# Interface mutations in a minibinder against a DUF2203 domain-containing protein

The target was a DUF2203 domain-containing protein from unclassified Chloroflexota.

Target sequence: MTRFYSIDQANARLRDLGPILHKLKADRDAIADAQRALVRFRATNGNRHHAEELKAREDGIRDRVFRMERYVAQIVAWDVTLRDIETGLVDFPALVNGRQVCLCWRLGEDAIGWWHEMDAGLAGRKPLIDLA

Starting minibinder sequence: MTKEEREEVKREFLERLDSMKRYLIYVFLLLLVAFEKDPDVSEDDKEFIREFRDFIEEQLLKKGISEEEIDRFLRSAR

Folding the sequences together gives this model.
């Protein structure tokens, strides 16, 4: 079920989203680093301690992936669309005169300041002052 | 990666696909797109990442997941 946000409701949600978006980016960065290290580690000759360490490294990556899944599930439960992990870009569904649009926010922006049409994406985002 | 290794990765994914939670699949897609853009990833690895991403999308379509829902996560991560 899709809920619609007012500007004030979306601004209130940013407090919850900021920390989650930071953690998602941190997990993505940590997974990239761990995967590169794992490839190098697999290439070494191994014994039982090597196999145990390999499994521990693989388990660590898996644990971060499951944590990211929980964060994404929360974002979807708020009816927020995650557009880009790198920049922390999200969209909120909103109604203007009965027409559905997206309120658009990027991690680091002070507040909701942008909107776009449902089919326009980031390239078509406009300042809120243009919203009639 | 060898062709045989690539096919093994795809087969292992298929074996797990039916038991995977929907949002876990989307996390995999988001990570693949991120790694595809990573300048530290070799061009050979990026080629497999694109191939594997296309393969996952194909399997999701076969399961009846809408192109719109797939695009919601896949295009948004680009």
């Amino acid at each position: 079920m899709t809920r619609f946000y007012s500007i004030d409701q979306a601004n209130a949600r940013l407090r919850d989203l900021g920390p989650i978006l930071h953690k998602l980016k941190a997990d993505r960065d940590a997974i990239a680093d761990a995967q590169r290290a794992l490839v190098r580690f697999r290439a070494t000759n191994g014994n039982r301690h090597h196999a145990e360490e390999l499994k521990a490294r693989e388990d660590g990556i898996r644990d971060r992936v499951f944590r990211m899944e929980r964060y994404v599930a929360q974002i979807v439960a708020w009816d927020v669309t995650l557009r880009d992990i790198e920049t922390g870009l999200v969209d909120f569904p909103a109604l203007v005169n009965g027409r559905q649009v997206c309120l658009c926010w990027r991690l680091g922006e002070d507040a909701i300041g942008w909107w776009h049409e449902m089919d326009a994406g980031l390239a078509g985002r406009k300042p809120l002052i243009d919203l009639a | 990666m060898t062709k045989e290794e690539r096919e093994e990765v795809k087969r292992e994914f298929l074996e797990r696909l039916d038991s995977m939670k929907r949002y876990l699949i989307y996390v995999f897609l988001l990570l693949l797109v991120a790694f595809e853009k990573d300048p530290d990833v070799s061009e050979d690895d990026k080629e497999f990442i694109r191939e594997f991403r296309d393969f996952i999308e194909e399997q999701l379509l076969k399961k009846g997941i809408s192109e719109e829902e797939i695009d919601r996560f896949l295009r948004s991560a680009r």

All structures and binding outcomes described here were computed predictions, and none was tested by experiment.

## 1. F35M

Introducing F35M gave a decline in predicted binding. Phe35, in the binder's second helix, had packed against target Ala32, whereas the methionine variant could not be placed reliably on the target. Methionine is hydrophobic but flexible, and may have covered the small alanine less well than a rigid ring. The starting design remained the incumbent.

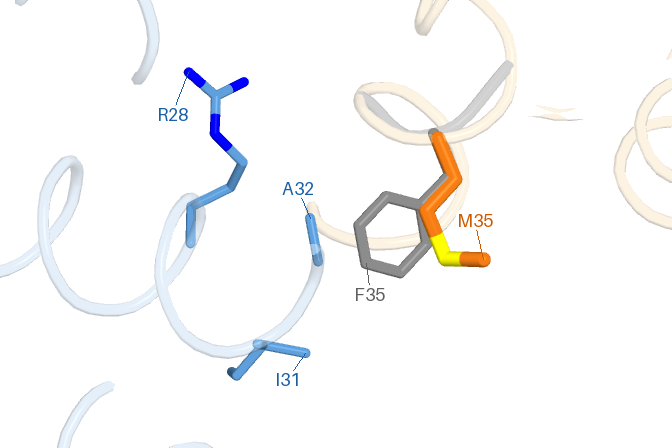
F35M is overlaid on the earlier pose, with the old side chain in gray, the new one in orange, and target Arg28, Ile31 and Ala32 in blue. Dashes in these pictures mark polar contacts in a single prediction; the text counts only contacts that most of the models share.

## 2. R72E

The predicted effect of R72E was an impairment of binding. Arg72, in the binder's fourth helix, had only grazed target Thr81 and Leu82, yet reversing its charge left the binding mode uncertain. Such slight contacts did not explain the loss, and the mutation was dropped.

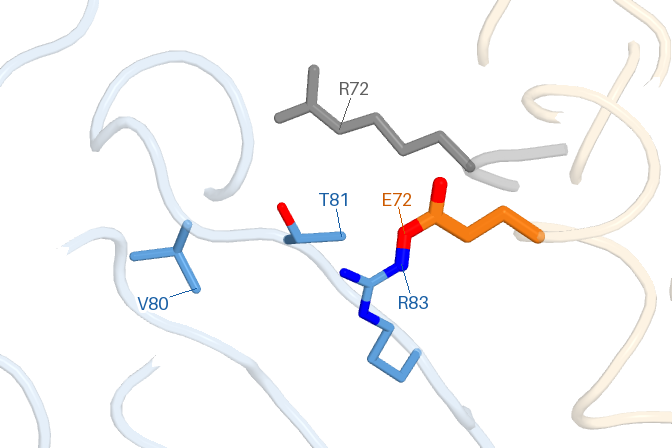
R72E is shown beside target Val80, Thr81 and Arg83.

## 3. F35L and A77S

When F35L and A77S were introduced into the incumbent, modelled binding was weakened. Binder Phe35 had rested on target Ala32, and binder Ala77, in the terminal loop, had brushed target Arg83. The variant gave no dependable complex and was discarded. Loss of the ring may have mattered, as in step 1, but its effect could not be separated from that of the serine.

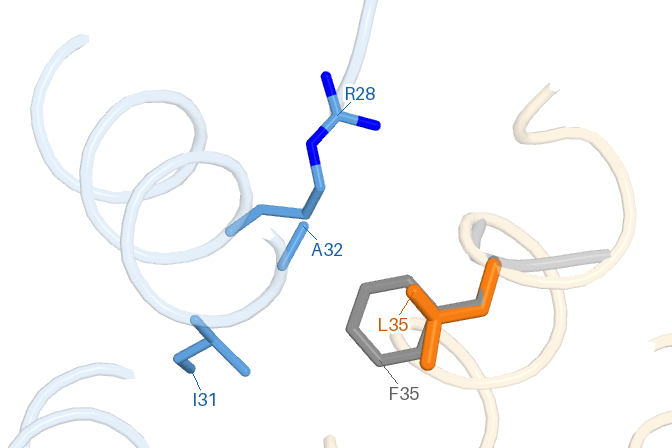
F35L is laid onto the earlier pose near target Arg28, Ile31 and Ala32.

## 4. F28H and R72I

Combining F28H with R72I lowered predicted binding. Phe28, in the binder's second helix, had made marginal contact with target Val65, as had binder Arg72 with target Thr81 and Leu82. One mutation made a ring more polar and the other removed a charge, but without a trustworthy model neither could be singled out. Neither was kept.

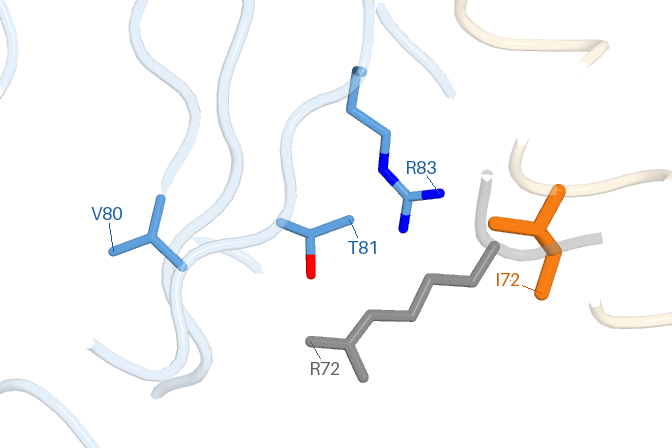
R72I is shown with target Val80, Thr81 and Arg83.

## 5. K21N

For K21N, the prediction was impaired binding. Lys21, in the loop before the binder's second helix, had lain just within reach of target Glu69, and the variant's contacts could not be assigned. A short, neutral asparagine might have forfeited some attraction to the glutamate, although no salt bridge had been modelled. Lysine was retained.

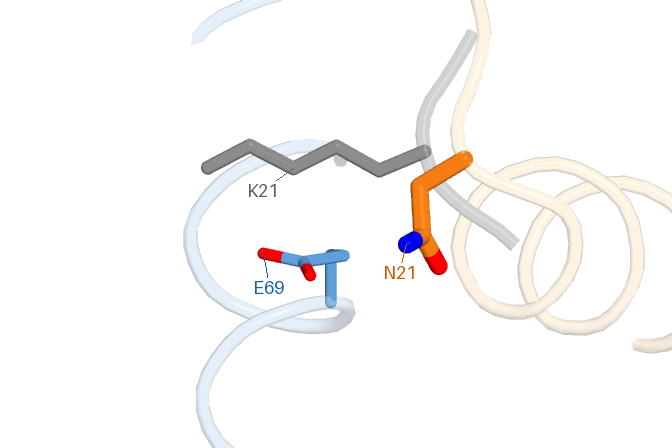
K21N is superimposed on the earlier pose beside target Glu69.

## 6. V27M

With V27M in the incumbent, computed binding was weakened. Val27, in the binder's second helix, had nestled against target Met68, Glu69 and Val72. The variant had no well-defined placement, possibly because the longer methionine overfilled a space suited to valine, and it was set aside.

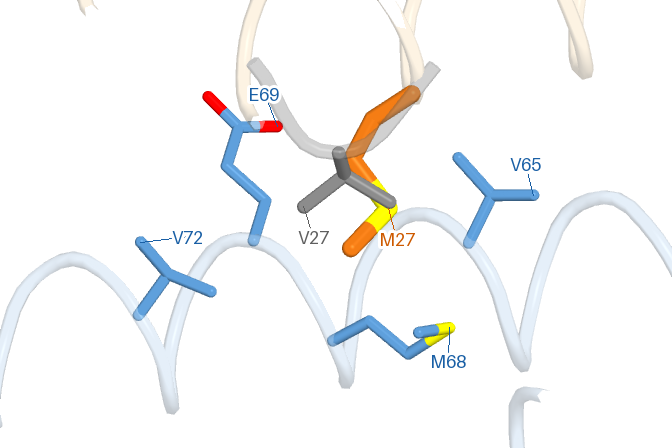
V27M is shown among target Val65, Met68, Glu69 and Val72.

## 7. V27Y and S76Q

Introducing V27Y and S76Q brought a decline in predicted binding. The packing of binder Val27 on target Met68, Glu69 and Val72, and of binder loop residue Ser76 on target Arg83, gave way to an uncertain arrangement. Crowding by the bulky tyrosine would agree with step 6, though the glutamine may also have contributed. The incumbent was unchanged.

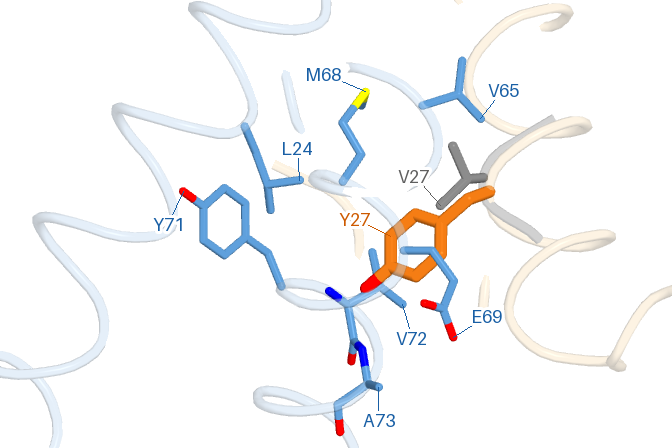
V27Y is overlaid on the earlier pose, with target residues including Val65, Met68, Glu69 and Val72.

## 8. L30Q

The expected consequence of L30Q was poorer binding. Leu30, in the binder's second helix, had made a hydrophobic contact with target Ile85, and no reliable structure emerged for its replacement. A polar amide would plausibly give up its bound water against isoleucine without gaining a hydrogen bond in return. Leucine stayed.

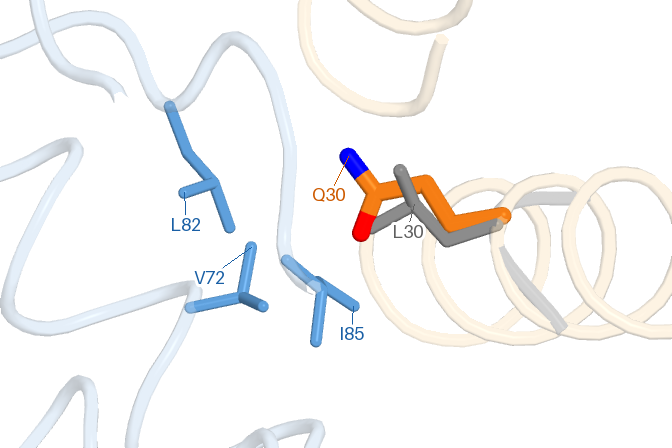
L30Q is laid onto the earlier pose near target Val72, Leu82 and Ile85.

## 9. F35Y

When F35Y was introduced, predicted binding was reduced. Tyrosine preserved the ring with which binder Phe35 had met target Ala32, but the complex was no longer modelled with confidence. Aromatic character alone thus seemed insufficient, perhaps because the added hydroxyl lacked room or a polar partner. The mutation was not adopted.

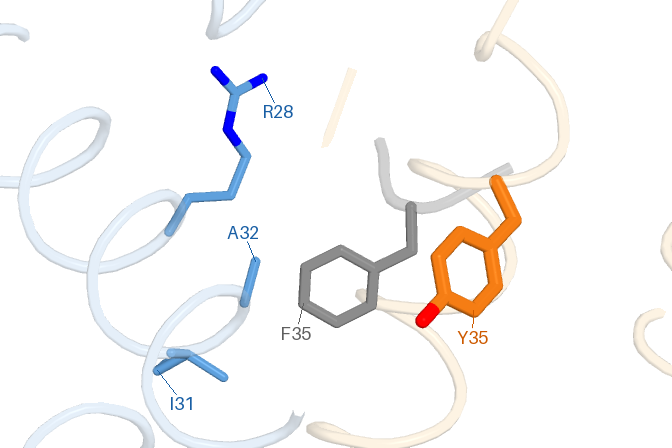
F35Y is shown with target Arg28, Ile31 and Ala32.

## 10. D38L and S76Y

Pairing D38L with S76Y produced a fall in modelled binding. Both positions lay in binder loops, where Asp38 had formed a salt bridge with target Arg36 and Ser76 had leaned on target Arg83. Leucine cannot form an ion pair and tyrosine needs much more room than serine, so either could have been responsible. The variant's geometry was unresolved, and the starting design remained the incumbent.

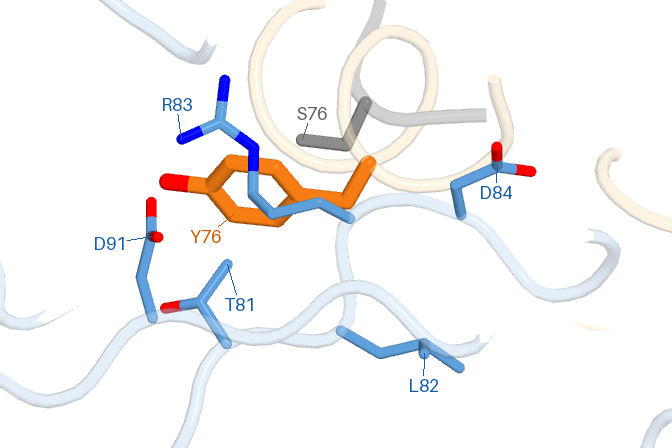
S76Y is superimposed on the earlier pose with target Thr81, Leu82, Arg83, Asp84 and Asp91.

## 11. S76P

The predicted effect of S76P was an improvement in binding. Where binder Ser76 had packed only against target Arg83, Pro76 reached both Arg83 and Asp84. Proline offers a compact nonpolar ring and restricts the backbone, which may have steadied the terminal loop against this target strand. The variant became the incumbent.

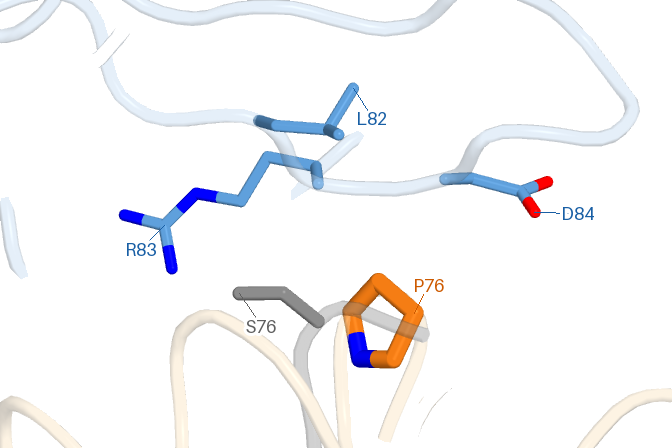
S76P is shown beside target Leu82, Arg83 and Asp84.

## 12. Y23F

When Y23F was introduced into the new incumbent, predicted binding was greatly weakened. Tyr23, early in the binder's second helix, had lain across target Glu69, Val72, Ala73 and Val76, but the variant could not be positioned with any assurance. Only a hydroxyl had been removed, and it had no assigned hydrogen bond to the target, so the contacts left this large loss unexplained. The mutation was rejected.

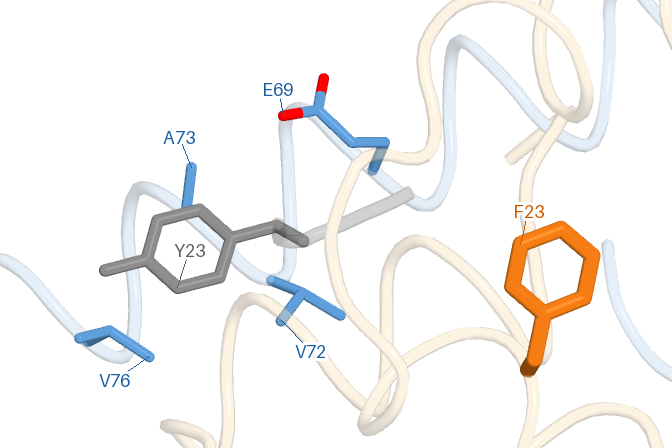
Y23F is overlaid on the earlier pose with target Glu69, Val72, Ala73 and Val76.

## 13. L31M

Introducing L31M led to a decline in computed binding. Leu31, in the binder's second helix, had fitted against target Arg28, Ile31 and Met68. The variant yielded no credible placement and was dropped. Since both side chains are hydrophobic, the branched shape of leucine probably mattered here.

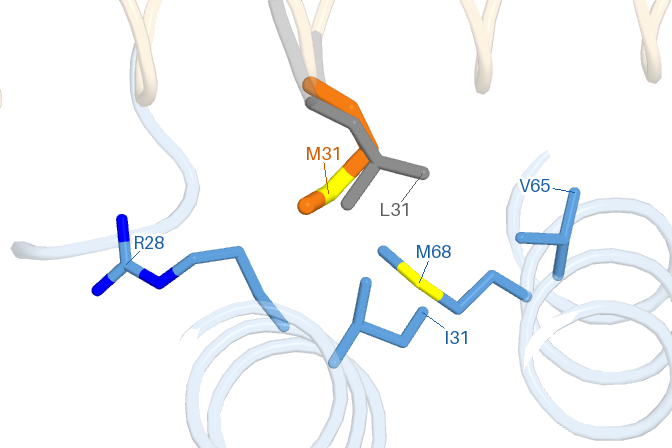
L31M is shown among target Arg28, Ile31, Val65 and Met68.

## 14. F35V and D40S

For F35V with D40S, the prediction was a severe impairment of binding. Binder Phe35 had covered target Ala32 and Gln35, while binder loop residue Asp40 had packed and formed a salt bridge with target Arg36. No new contacts could be established. Valine's shorter reach and serine's lack of charge were both plausible causes, and the pair was discarded.

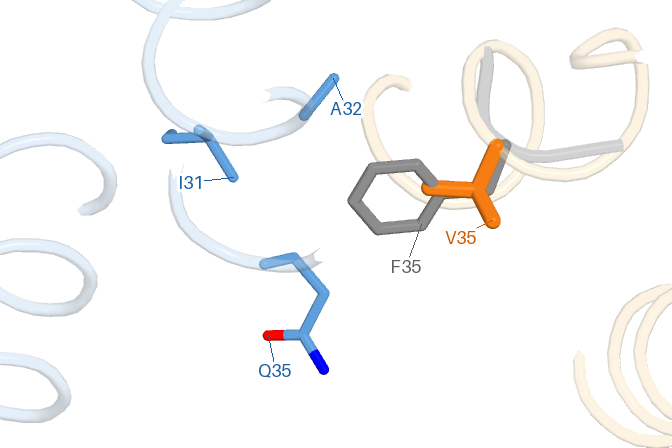
F35V is laid onto the earlier pose beside target Ile31, Ala32 and Gln35.

## 15. Y23P

With Y23P in the incumbent, modelled binding was improved. Binder Pro23 kept the tyrosine's contacts with target Val72 and Ala73 but gave up Glu69 and Val76, and binder Pro76 ceased to pack on target Arg83. These losses did not account for the gain. Proline is often well accommodated in a helix's first turn and may have helped to set its geometry. Read alongside step 12, the result showed that neither the aromatic ring nor its hydroxyl was indispensable. Y23P was carried forward with S76P.

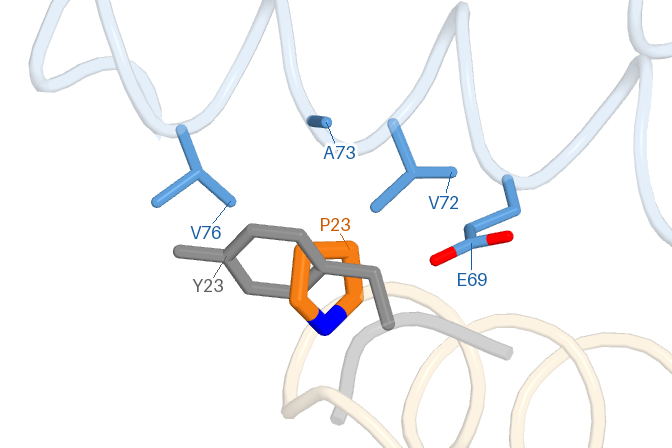
Y23P is shown with target Glu69, Val72, Ala73 and Val76.

## 16. A34S

Introducing A34S gave a large improvement in predicted binding. Ala34, in the binder's second helix, had simply rested against target Arg28, whereas Ser34 formed hydrogen bonds to target Arg28 and Glu86. The hydroxyl apparently served two charged neighbours while adding little bulk, outweighing the loss of the salt bridge between binder Asp38 and target Arg36. A34S joined the incumbent.

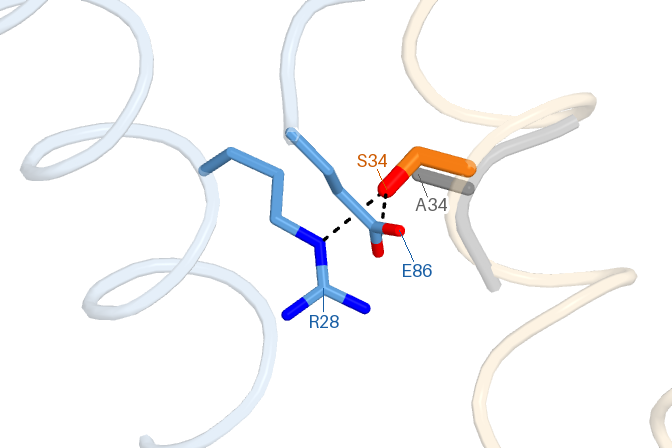
A34S is shown with target Arg28 and Glu86.

## 17. Y26K and F73D

The expected result of Y26K with F73D was better binding. In the binder's second helix, Tyr26 had packed on target Val72 and Val76. Lys26 instead lay against target Val72 and Leu82 and hydrogen-bonded to the Leu82 backbone, a role suited to a long aliphatic chain with a polar tip. In the binder's fourth helix, Phe73 had skimmed target Leu82, and Asp73 made similarly slight contact with target Thr81.

The backbones of binder Asp71, Arg75 and Ala77 also gained hydrogen bonds to target Arg83, the last to its main chain. This suggested a closer fit along the target strand, although neither mutation was tested alone. Both were kept.

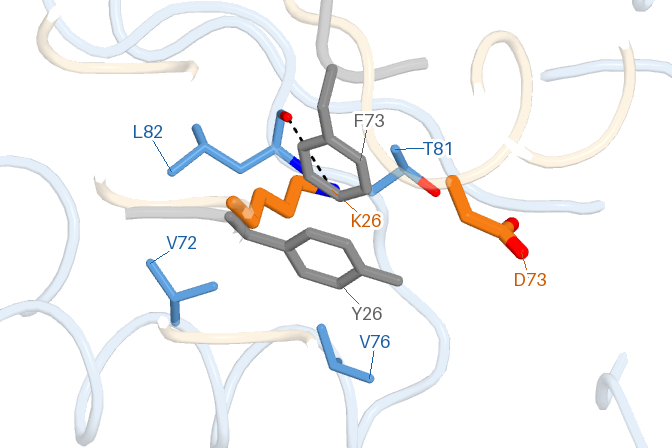
Y26K and F73D are shown with target Val72, Val76, Thr81 and Leu82.

## The final design and the target's preferences

The best design overall carried Y23P, Y26K, A34S, F73D and S76P. It was predicted to bind far better than the starting design, and its interface was modelled with confidence.

Final sequence: MTKEEREEVKREFLERLDSMKRPLIKVFLLLLVSFEKDPDVSEDDKEFIREFRDFIEEQLLKKGISEEEIDRDLRPAR

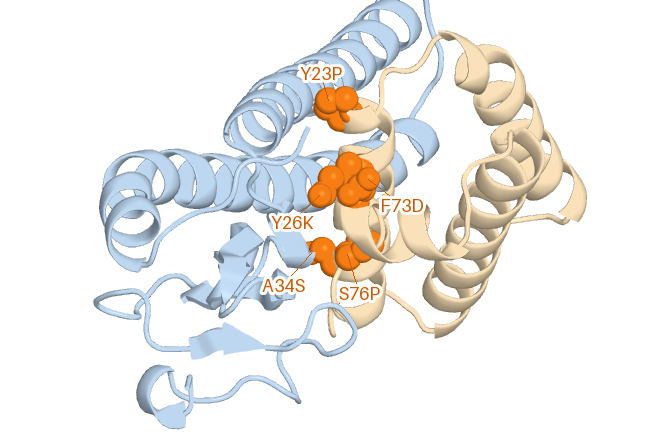
The whole final complex is shown with the target in pale blue, the binder in pale orange, and the side chains that differ from the start as orange spheres.

The predictions favored a closely fitted hydrophobic face on the binder's second helix. In the final model, binder Val27 met target Met68, Glu69 and Val72; binder Leu30 met target Leu82 and Ile85; binder Leu31 met target Arg28, Ile31 and Met68; and binder Phe35 met target Arg28, Ile31 and Ala32. The apparent requirements were a compact side chain at position 27, a nonpolar one at 30, a branched one at 31 and an unsubstituted aromatic ring at 35.

Around this core, the models favored polar groups with definite partners. Binder Ser34, bridging target Arg28 and Glu86, gave the largest predicted gain. Binder Lys26, assessed only together with Asp73, reached the backbone of target Leu82, while binder Lys37 and Asp38 formed salt bridges with target Asp84 and Arg28, respectively. The backbones of binder Asp71, Arg72, Arg75 and Ala77 held target Arg83. Proline was preferred at binder positions 23 and 76, perhaps for conformational reasons, since Pro76 was no longer among the final contacts.

The predictions argued against enlarging binder Val27, making Leu30 polar, exchanging Leu31 or Phe35 for seemingly similar residues, and placing phenylalanine at position 23. They also disfavored neutralizing binder Lys21 or reversing the charge of binder Arg72, even though both had scarcely contacted the target at the start.